# Reading an Acidic Surface: A Nanobody Meets a DUF4259 Domain

## The target and its site

Our target is a DUF4259 domain-containing protein from the bacterial order Sphingomonadales, and the sequence shown may be one domain of it. The binder is a nanobody, a single antibody domain that reaches its target mainly through three loops, CDR1, CDR2 and CDR3. Every structure and outcome here is computed, not measured, so experiments could tell a different story, and whether any of these designs really binds is unknown.

Target sequence: MGAWGSKFDENDDAADWLDEFESSPNWLSVDAALDLGEDYVEAPEASIVLAACEVVAAGLGNASPQLSETVVAWAKANSTDAAQRKSAAKHAAERVRDDSELQELWSEAEEFSEWQRHVDETISRL

Starting binder: QVQLVESGGGLVQAEGSLRLSCLVSGDVFNIASLGWYRQAPGKQREFVARIRISGIIDYADSVRGRFTISKDNSKKTLYLQMGSLQPEDTAVYYCRLATLRDYWGQGTQVTVSS

Predicted complex (target, then binder):
Amino acid sequence: MGAWGSKFDENDDAADWLDEFESSPNWLSVDAALDLGEDYVEAPEASIVLAACEVVAAGLGNASPQLSETVVAWAKANSTDAAQRKSAAKHAAERVRDDSELQELWSEAEEFSEWQRHVDETISRL
Amino acid sequence: QVQLVESGGGLVQAEGSLRLSCLVSGDVFNIASLGWYRQAPGKQREFVARIRISGIIDYADSVRGRFTISKDNSKKTLYLQMGSLQPEDTAVYYCRLATLRDYWGQGTQVTVSS
Repeated sequence: MGAWGSKFDENDDAADWLDEFESSPNWLSVDAALDLGEDYVEAPEASIVLAACEVVAAGLGNASPQLSETVVAWAKANSTDAAQRKSAAKHAAERVRDDSELQELWSEAEEFSEWQRHVDETISRL
Repeated sequence: QVQLVESGGGLVQAEGSLRLSCLVSGDVFNIASLGWYRQAPGKQREFVARIRISGIIDYADSVRGRFTISKDNSKKTLYLQMGSLQPEDTAVYYCRLATLRDYWGQGTQVTVSS
């Protein structure tokens, strides 16, 4: 299915990850998403990074209005754990913004600057 | 509508060569990230080679120096030239075309006998 918009949850990969996350919230899933390694980041992984970053931002008190209330409540209840992931989330989101397949795919789209703005907004809340 | 059709698989002796082709229908070939992946029985699908939208080419370490990925934009075809084939290269090979959506072929079997 792919993407229908440029916001973090408007693609199949992020939406599927968030649905699974909401059913069993945990920091291991966030850590796995943020652990990119040295290899080129493919678009599915990159989309999930941005979703995981929104969970961290929610735990910092800076939730997007598009993130489900259940996930926001869980993340806020675990704010100390979210704070421990702040730096990793910011670095992963910057990697997606600057050097990923997702960035390359959006660079061919008319909505590229809108996508860049959304990612920068996510980063600003970390 | 985007369709990917792989061809060129088969049975080959160790140290042999094969050339895989992936014909892409539709107008998205030029704006896509293009790649080959493979899946051996009982294993997860793994990356083999990619041509990024930028034109940069990546290879998995296990195939570097033996495989060559290339494309022909006029024929909308992605290629994988496989040389020095070994039994561990036996797998179903899939082509991938990525835009803001992922498209996968049905796969072509490569079997390398000793």

Residues are numbered sequentially along each chain. The starting nanobody faces a site rich in negative charge: target Glu42, Glu101, Glu104 and Glu108, with Tyr40, Leu105 and Trp106 offering aromatic and greasy surface among them. In the binder, Arg50 pairs with Glu42 and Arg96 with Glu101, Tyr37 of the framework hydrogen-bonds to Glu42, and Ile53 and Leu100 cover Leu105. At each step, mutations are made to the baseline, the best design so far.

## CDR2 beside Tyr40 and Glu104

True or false: the p.Arg52Thr variant is predicted to outperform the baseline in binding the target. In the baseline, binder Arg52 lies against target Tyr40.

Result: False; it is predicted to underperform by a wide margin, and the baseline stands. The model finds no dependable placement for Thr52. A likely reason is that threonine is small and neutral, giving up both the bulk and the positive charge of arginine.

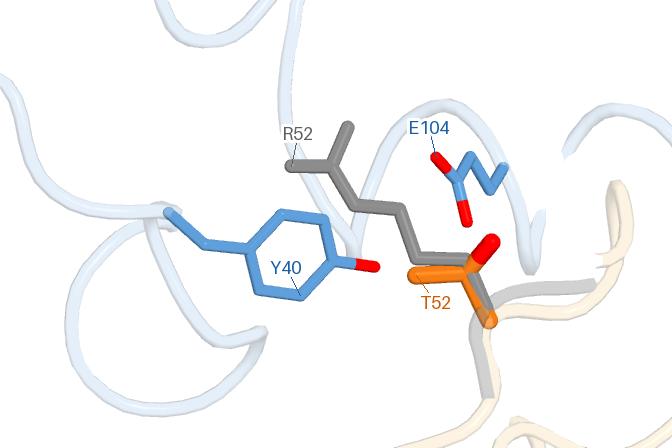
Close-up of p.Arg52Thr near target Tyr40 and Glu104, with the old side chain gray, the new one orange and the target's residues blue. Only one of the repeated predictions is pictured each time, with dashes for its possible hydrogen bonds; only those that persist from model to model count as bonds in the text.

Which direction does the predicted affinity move with p.Ile31Lys, p.Arg52Trp and p.Ile53Asn together? Ile31, in CDR1, only grazes target Glu108. Arg52 rests on Tyr40, while Ile53 lies on Glu104, Leu105 and Glu108 and hydrogen-bonds to Glu104 through its backbone.

Result: Downward, by prediction, so the baseline is kept. The binder now sits differently on the target: Trp52 lands on Asp31, Asp35, Arg85 and Ala88, the backbone of Asn53 hydrogen-bonds to Asp35, and Lys31 holds nothing steadily. With the whole pose changed, the contacts cannot say which mutation matters most.

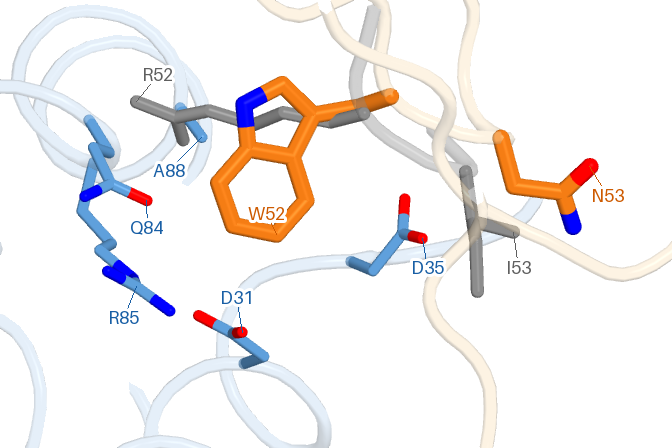
Close-up of p.Arg52Trp and p.Ile53Asn, the old binder laid onto the new pose, with target Asp31, Asp35, Gln84, Arg85 and Ala88.

## CDR3 over Leu105 and Trp106

Is it true that p.Thr99Ser with p.Leu100Arg would leave predicted binding unaffected? Thr99 makes slight contact with target Leu105. Leu100 covers Leu105 and Trp106, and its backbone hydrogen-bonds to the backbone of Ala3.

Result: No, binding is predicted to drop steeply, and neither mutation is carried forward. Neither new residue has a reliable position. Placing a charged arginine over a greasy patch is a plausible cause, though the serine change came with it.

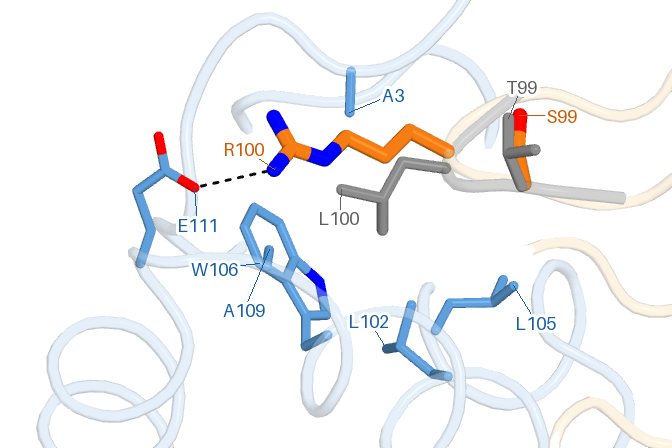
Close-up of p.Leu100Arg and p.Thr99Ser with target Ala3, Leu102, Leu105, Trp106, Ala109 and Glu111.

## CDR1 and CDR2 along the glutamate helix

Does combining p.Ser33Ile, p.Arg52His and p.Ser54Arg bring about stronger predicted binding than the baseline's? Ser33, in CDR1, touches and hydrogen-bonds to target Glu101. Arg52 leans on Tyr40, and Ser54 brushes Glu104.

Result: Yes, stronger binding is predicted, and all three mutations enter the baseline. Ile33 spreads over Glu101, Glu104 and Leu105. His52 keeps Tyr40 and adds contact and a hydrogen bond with Glu104, while Arg54 lightly touches Glu104 and Glu108. Some contacts elsewhere are lost, including the Leu100 backbone bond to Ala3. The gain probably reflects more greasy cover on Leu105 and a better partner for Glu104, but the three shares cannot be separated.

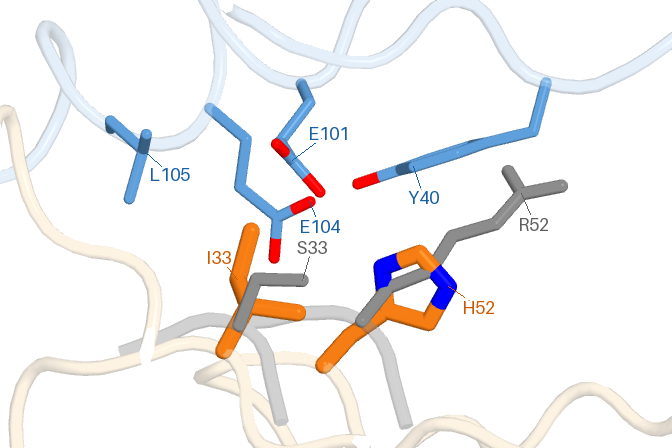
Close-up of p.Ser33Ile and p.Arg52His with target Tyr40, Glu101, Glu104 and Leu105.

## The arginines and their neighbors in CDR2 and CDR3

True or false: a variant with p.Arg50Trp, p.Arg96His and p.Ala98Asn is predicted to outperform the baseline. Arg50 touches target Tyr40 and forms a salt bridge with Glu42. Arg96 bridges both Glu42 and Glu101, and Ala98 skims Glu101 and Leu105.

Result: False; it is predicted to fall far behind, so the baseline is unchanged. None of the three new residues can be placed with confidence. Tryptophan carries no charge and histidine is often neutral, so weaker pairing with the glutamates is a reasonable suspicion.

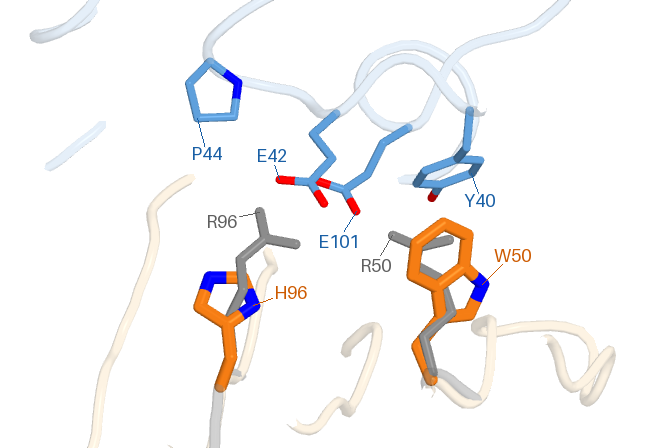
Close-up of p.Arg50Trp and p.Arg96His, the variant laid onto the earlier design's pose, with target Tyr40, Glu42, Pro44 and Glu101.

Which direction does predicted affinity take with p.Ile33Leu, p.Ala98Phe and p.Arg101Gly? Ile33 covers target Glu101, Glu104 and Leu105. Ala98 makes only light contact with Glu101 and Leu105, and Arg101 lies on Met1 and Gly2.

Result: Sharply downward, by prediction, and the baseline stays. The pose is too uncertain to assign new contacts. Phenylalanine is far bulkier than alanine, and glycine has no side chain to replace arginine's; either could contribute, and this step cannot tell them apart.

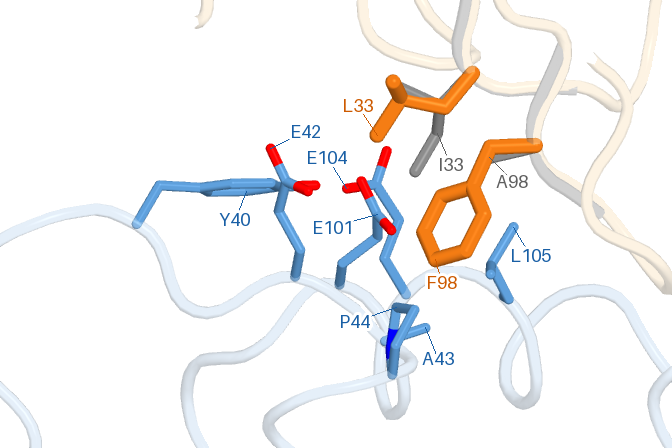
Close-up of p.Ile33Leu and p.Ala98Phe, the variant laid onto the earlier design's pose, with target Tyr40, Glu42, Ala43, Pro44, Glu101, Glu104 and Leu105.

Is it true that p.Ala98Gly plus p.Arg101Leu would leave predicted binding unaffected? Ala98 still skims target Glu101 and Leu105, and Arg101 still covers Met1 and Gly2.

Result: No, binding is predicted to drop heavily, and both mutations are set aside. Gly98 keeps only a faint touch on Leu105, and Leu101 bonds backbone to backbone with Met1. Binder Asp102 gains contact with Met1, but Arg96 loses its salt bridge to Glu42. That lost charge pairing may explain part of the fall.

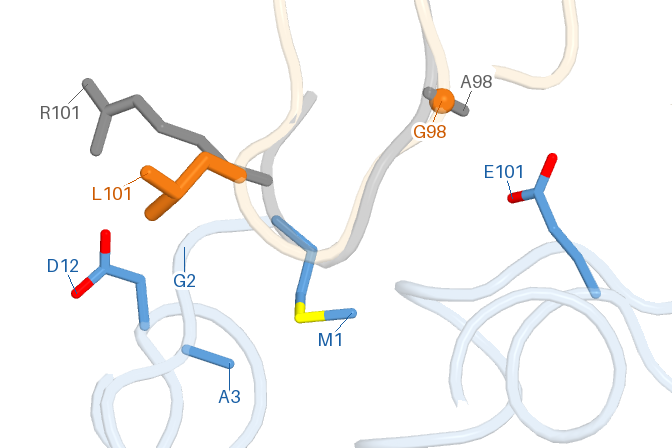
Close-up of p.Arg101Leu and p.Ala98Gly with target Met1, Gly2, Ala3, Asp12 and Glu101.

## The greasy contacts around Leu105

Does p.Ile53Leu with p.Leu100Met bring about stronger predicted binding than the baseline's? Ile53 lies on target Glu104 and Glu108, with a backbone hydrogen bond to Glu104. Leu100 covers Leu105 and Trp106.

Result: Yes, stronger binding is predicted, and both mutations are carried forward. Leu53 keeps its earlier contacts and adds Leu105; Met100 keeps its own and adds Ala3. Both new side chains are still nonpolar, which suits this patch, though the pair shares the credit.

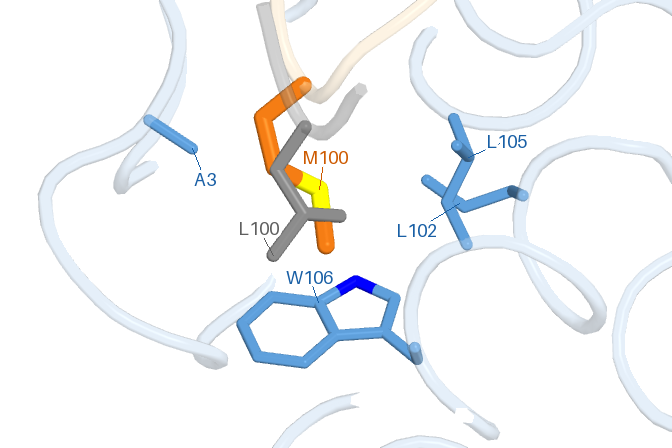
Close-up of p.Leu100Met with target Ala3, Leu102, Leu105 and Trp106.

True or false: the variant with p.Ile33Leu, p.Arg50Lys and p.Leu53Phe is predicted to outperform the baseline. Ile33 covers target Glu101, Glu104 and Leu105, and Arg50 touches Tyr40. Leu53 lies on Glu104, Leu105 and Glu108, with its backbone bonded to Glu104.

Result: False; it is predicted to do far worse, and the baseline holds. No trustworthy arrangement emerges. Lysine keeps the positive charge and the other two replacements remain greasy, so broad chemistry does not explain the loss, and the contacts offer no further clue.

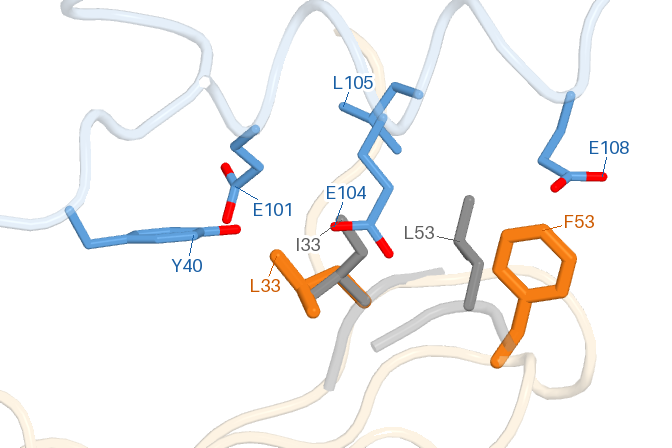
Close-up of p.Leu53Phe and p.Ile33Leu, the variant laid onto the earlier design's pose, with target Tyr40, Glu101, Glu104, Leu105 and Glu108.

## CDR3 beside Glu101

Which direction does predicted affinity move with p.Asp102Ile alone? Asp102, near the end of CDR3, sits close to target Glu101, negative beside negative.

Result: Upward, by prediction, and Ile102 joins the baseline. It now rests against target Pro44. Removing a like-charge clash and adding a nonpolar contact probably both help, and here a single mutation accounts for the change.

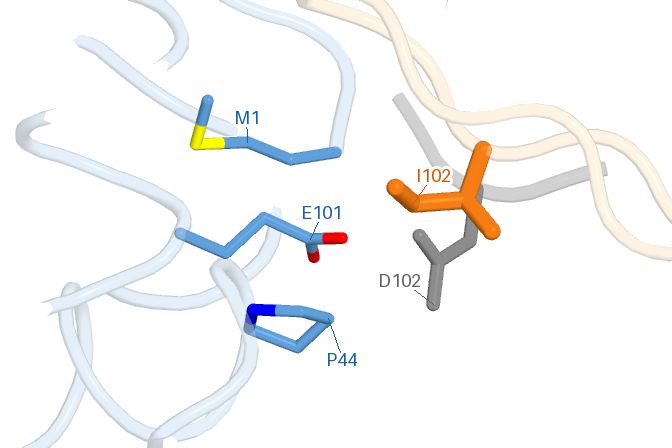
Close-up of p.Asp102Ile with target Met1, Pro44 and Glu101.

## CDR1 and CDR2 revisited

Is it true that p.Ile33Arg would leave predicted binding unaffected? Ile33 covers target Glu101, Glu104 and Leu105.

Result: No, binding is predicted to drop severely, so Ile33 remains. Arg33 has no reliable placement. Positive charge might seem welcome near two glutamates, but the likely cost is the greasy cover that isoleucine gives Leu105.

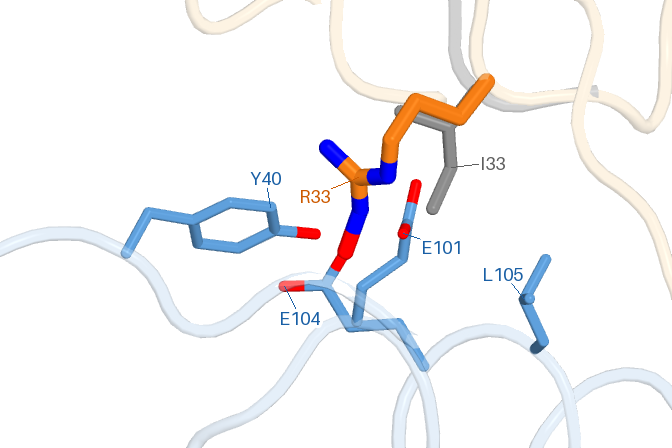
Close-up of p.Ile33Arg with target Tyr40, Glu101, Glu104 and Leu105.

Does the set p.Arg50His, p.Arg54Val and p.Arg101His bring about stronger predicted binding? Arg50 touches target Tyr40 and pairs with Glu42, Arg54 forms a salt bridge with Glu108, and Arg101 lies on Met1.

Result: No, binding is predicted to weaken greatly, and the baseline keeps its arginines. His50 still touches Tyr40 but no longer bridges Glu42. Val54 finds no lasting partner, while the side chain of His101 hydrogen-bonds to the backbone of Met1. The loss of two salt bridges is the likeliest reason.

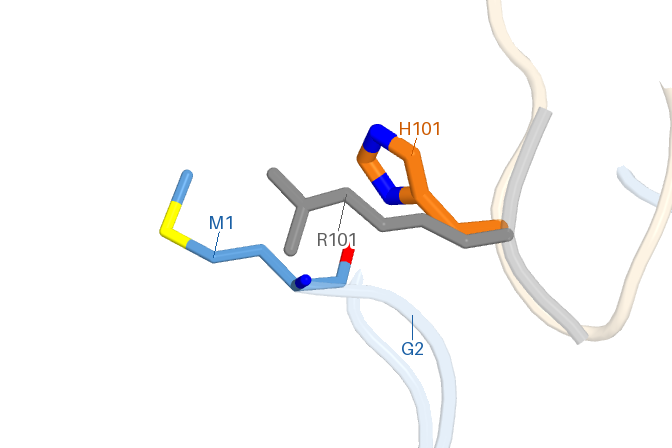
Close-up of p.Arg101His with target Met1 and Gly2.

True or false: the p.His52Asp variant is predicted to outperform the baseline. His52 rests on target Tyr40 and Glu104 and hydrogen-bonds to Glu104.

Result: False; it is predicted to underperform badly, and His52 stays. Asp52 remains against Glu104, but now as negative against negative. The salt bridges from Arg50 to Glu42 and from Arg54 to Glu108 also disappear. Charge repulsion fits the result well.

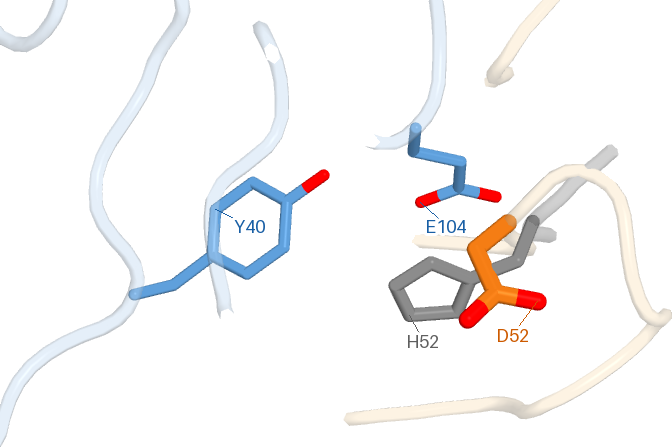
Close-up of p.His52Asp with target Tyr40 and Glu104.

## Across CDR2 and CDR3

Which direction does predicted affinity go with p.Arg54Trp, p.Arg96Leu and p.Ile102Tyr? Arg54 pairs with target Glu108, Arg96 with Glu42 and Glu101, and Ile102 rests on Pro44.

Result: Steeply downward, by prediction, leaving the baseline as it was. The new side chains cannot be placed dependably. Two positive charges vanish from an acidic site, a probable cause, although the tyrosine's share is unknown.

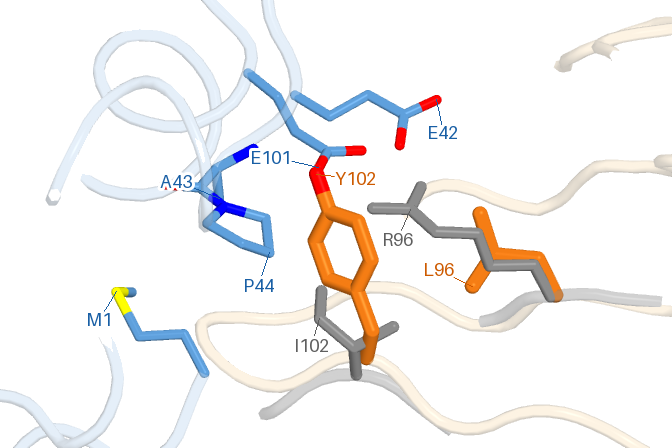
Close-up of p.Ile102Tyr and p.Arg96Leu, the variant laid onto the earlier design's pose, with target Met1, Glu42, Ala43, Pro44 and Glu101.

Is it true that p.Arg54Ser, p.Thr99Ser and p.Met100Ser together would leave predicted binding unaffected? Arg54 pairs with target Glu108, Thr99 grazes Leu105, and Met100 covers Leu105 and Trp106.

Result: No, binding is predicted to drop, and none of the three is kept. Ser54 merely brushes Glu104, Ser99 grazes Leu105 as before, and Ser100 has only slight contact with Met1, Gly2 and Ala3. Serine is too small and polar to replace either the charge at 54 or the greasy cover at 100, which probably explains the loss.

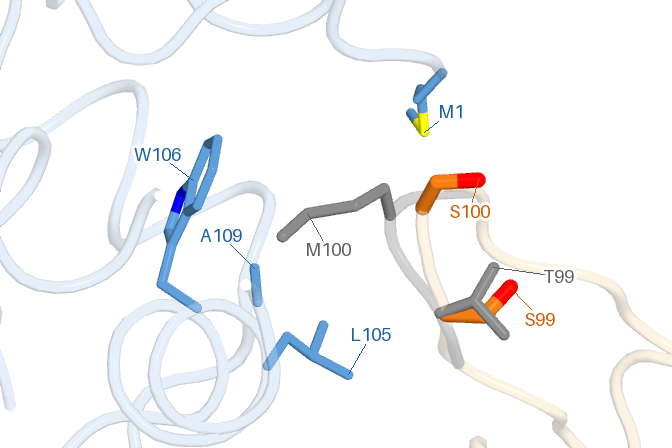
Close-up of p.Met100Ser and p.Thr99Ser with target Met1, Leu105, Trp106 and Ala109.

Does p.His52Trp bring about stronger predicted binding than the baseline's? His52 touches target Tyr40 and Glu104, with a hydrogen bond to Glu104.

Result: No, binding is predicted to weaken dramatically, and histidine is retained. Trp52 has no settled position. It is aromatic like histidine but much larger, so size is a reasonable suspect.

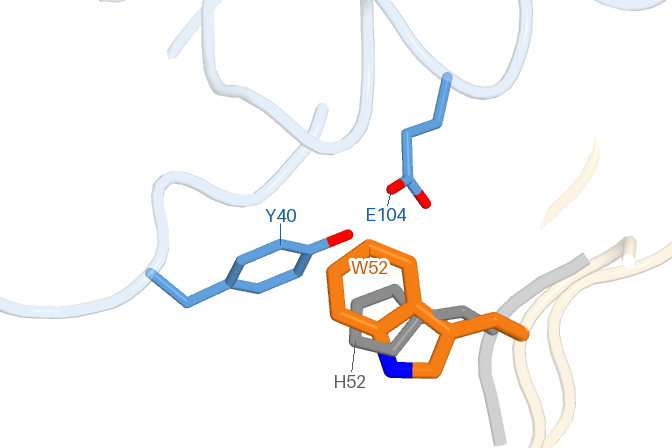
Close-up of p.His52Trp with target Tyr40 and Glu104.

True or false: the p.His52Asn variant is predicted to outperform the baseline. The same His52 contacts with target Tyr40 and Glu104 are at stake.

Result: False; it is predicted to underperform, and the baseline is unchanged. Asn52 only skims Glu104. Arg50 loses its salt bridge to Glu42, and Leu53 loses both its packing and its backbone bond to Glu104. Asparagine is polar but smaller and not aromatic, so it probably cannot fill histidine's role.

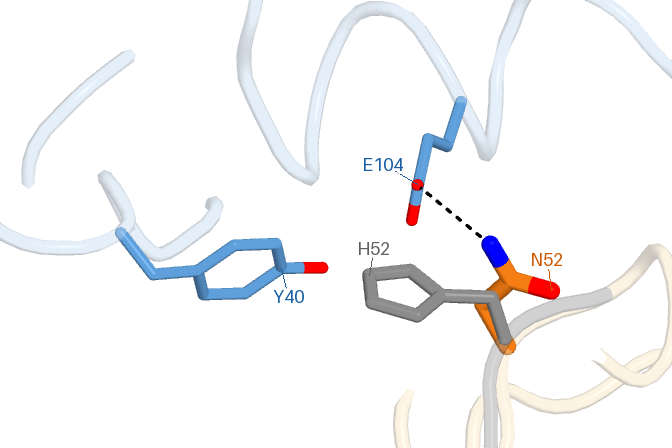
Close-up of p.His52Asn with target Tyr40 and Glu104.

Which direction does predicted affinity move with p.Arg54Lys, p.Arg96Glu and p.Ile102Leu? Arg54 pairs with target Glu108, Arg96 with Glu42 and Glu101, and Ile102 rests on Pro44.

Result: Far downward, by prediction, and the baseline is retained. Lys54 only grazes Glu104, Glu96 sits near Glu101 with the same charge, and Leu102 still rests on Pro44. The reversed charge at 96 is the natural suspect, though no variant tests it alone.

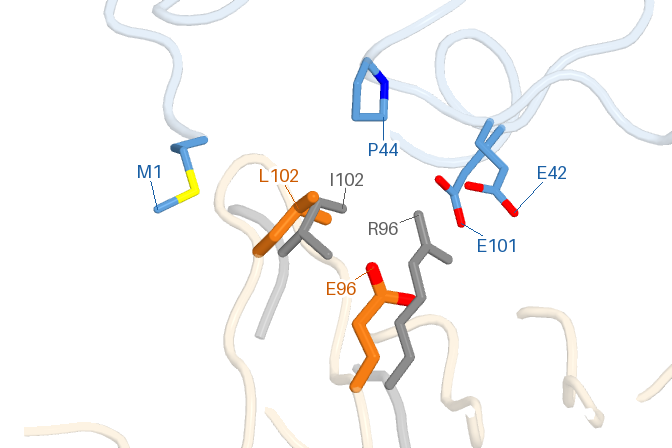
Close-up of p.Arg96Glu and p.Ile102Leu with target Met1, Glu42, Pro44 and Glu101.

## The finished interface

The best design overall is the baseline reached with p.Asp102Ile. It also carries Ile33, His52, Leu53, Arg54 and Met100, and is predicted to bind far better than the starting nanobody.

Final binder: QVQLVESGGGLVQAEGSLRLSCLVSGDVFNIAILGWYRQAPGKQREFVARIHLRGIIDYADSVRGRFTISKDNSKKTLYLQMGSLQPEDTAVYYCRLATMRIYWGQGTQVTVSS

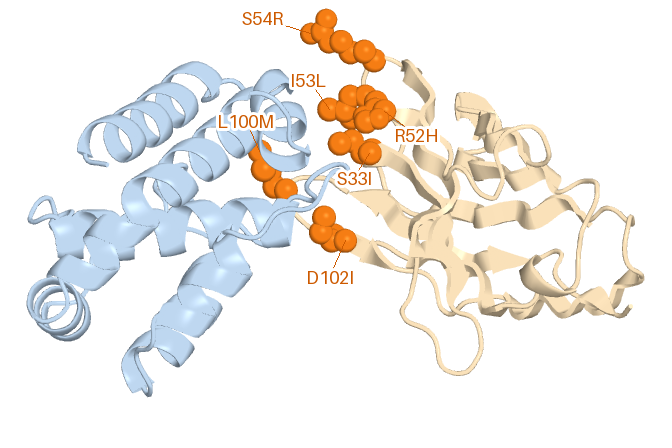
The whole final complex, target pale blue and binder pale orange, with the side chains that differ from the start as orange spheres.

## What this target wants from a binder

The predictions favor positive charge facing the target's glutamates. Arg50 answers Glu42, Arg96 answers Glu42 and Glu101, and Arg54 answers Glu108. Every replacement tried at these positions loses, lysine at 50 and 54 included, but always in company, so the need for arginine itself is likely, not proven. Arg101, on Met1, follows the same pattern with the same doubt.

Position 52 gives clearer lessons. Histidine, which reaches both Tyr40 and Glu104, is favored; aspartate, tryptophan and asparagine each fail against it alone, as threonine does against the original arginine.

Around Leu105 and Trp106, the predictions favor nonpolar side chains: isoleucine at 33, leucine at 53 and methionine at 100. Arginine at 33 fails alone. Leucine at 33 and phenylalanine at 53 appear only in losing groups, so greasiness may not be enough, and shape may matter too. Ala98 is best left alone for now, since larger and smaller replacements lose, though never by themselves.

At 102, isoleucine against Pro44 beats aspartate in a clean comparison. Leucine keeps that contact, so its losing group says little against it. The firmest warning is to avoid negative charge facing these glutamates: removing it at 102 helps, and adding it at 52 hurts.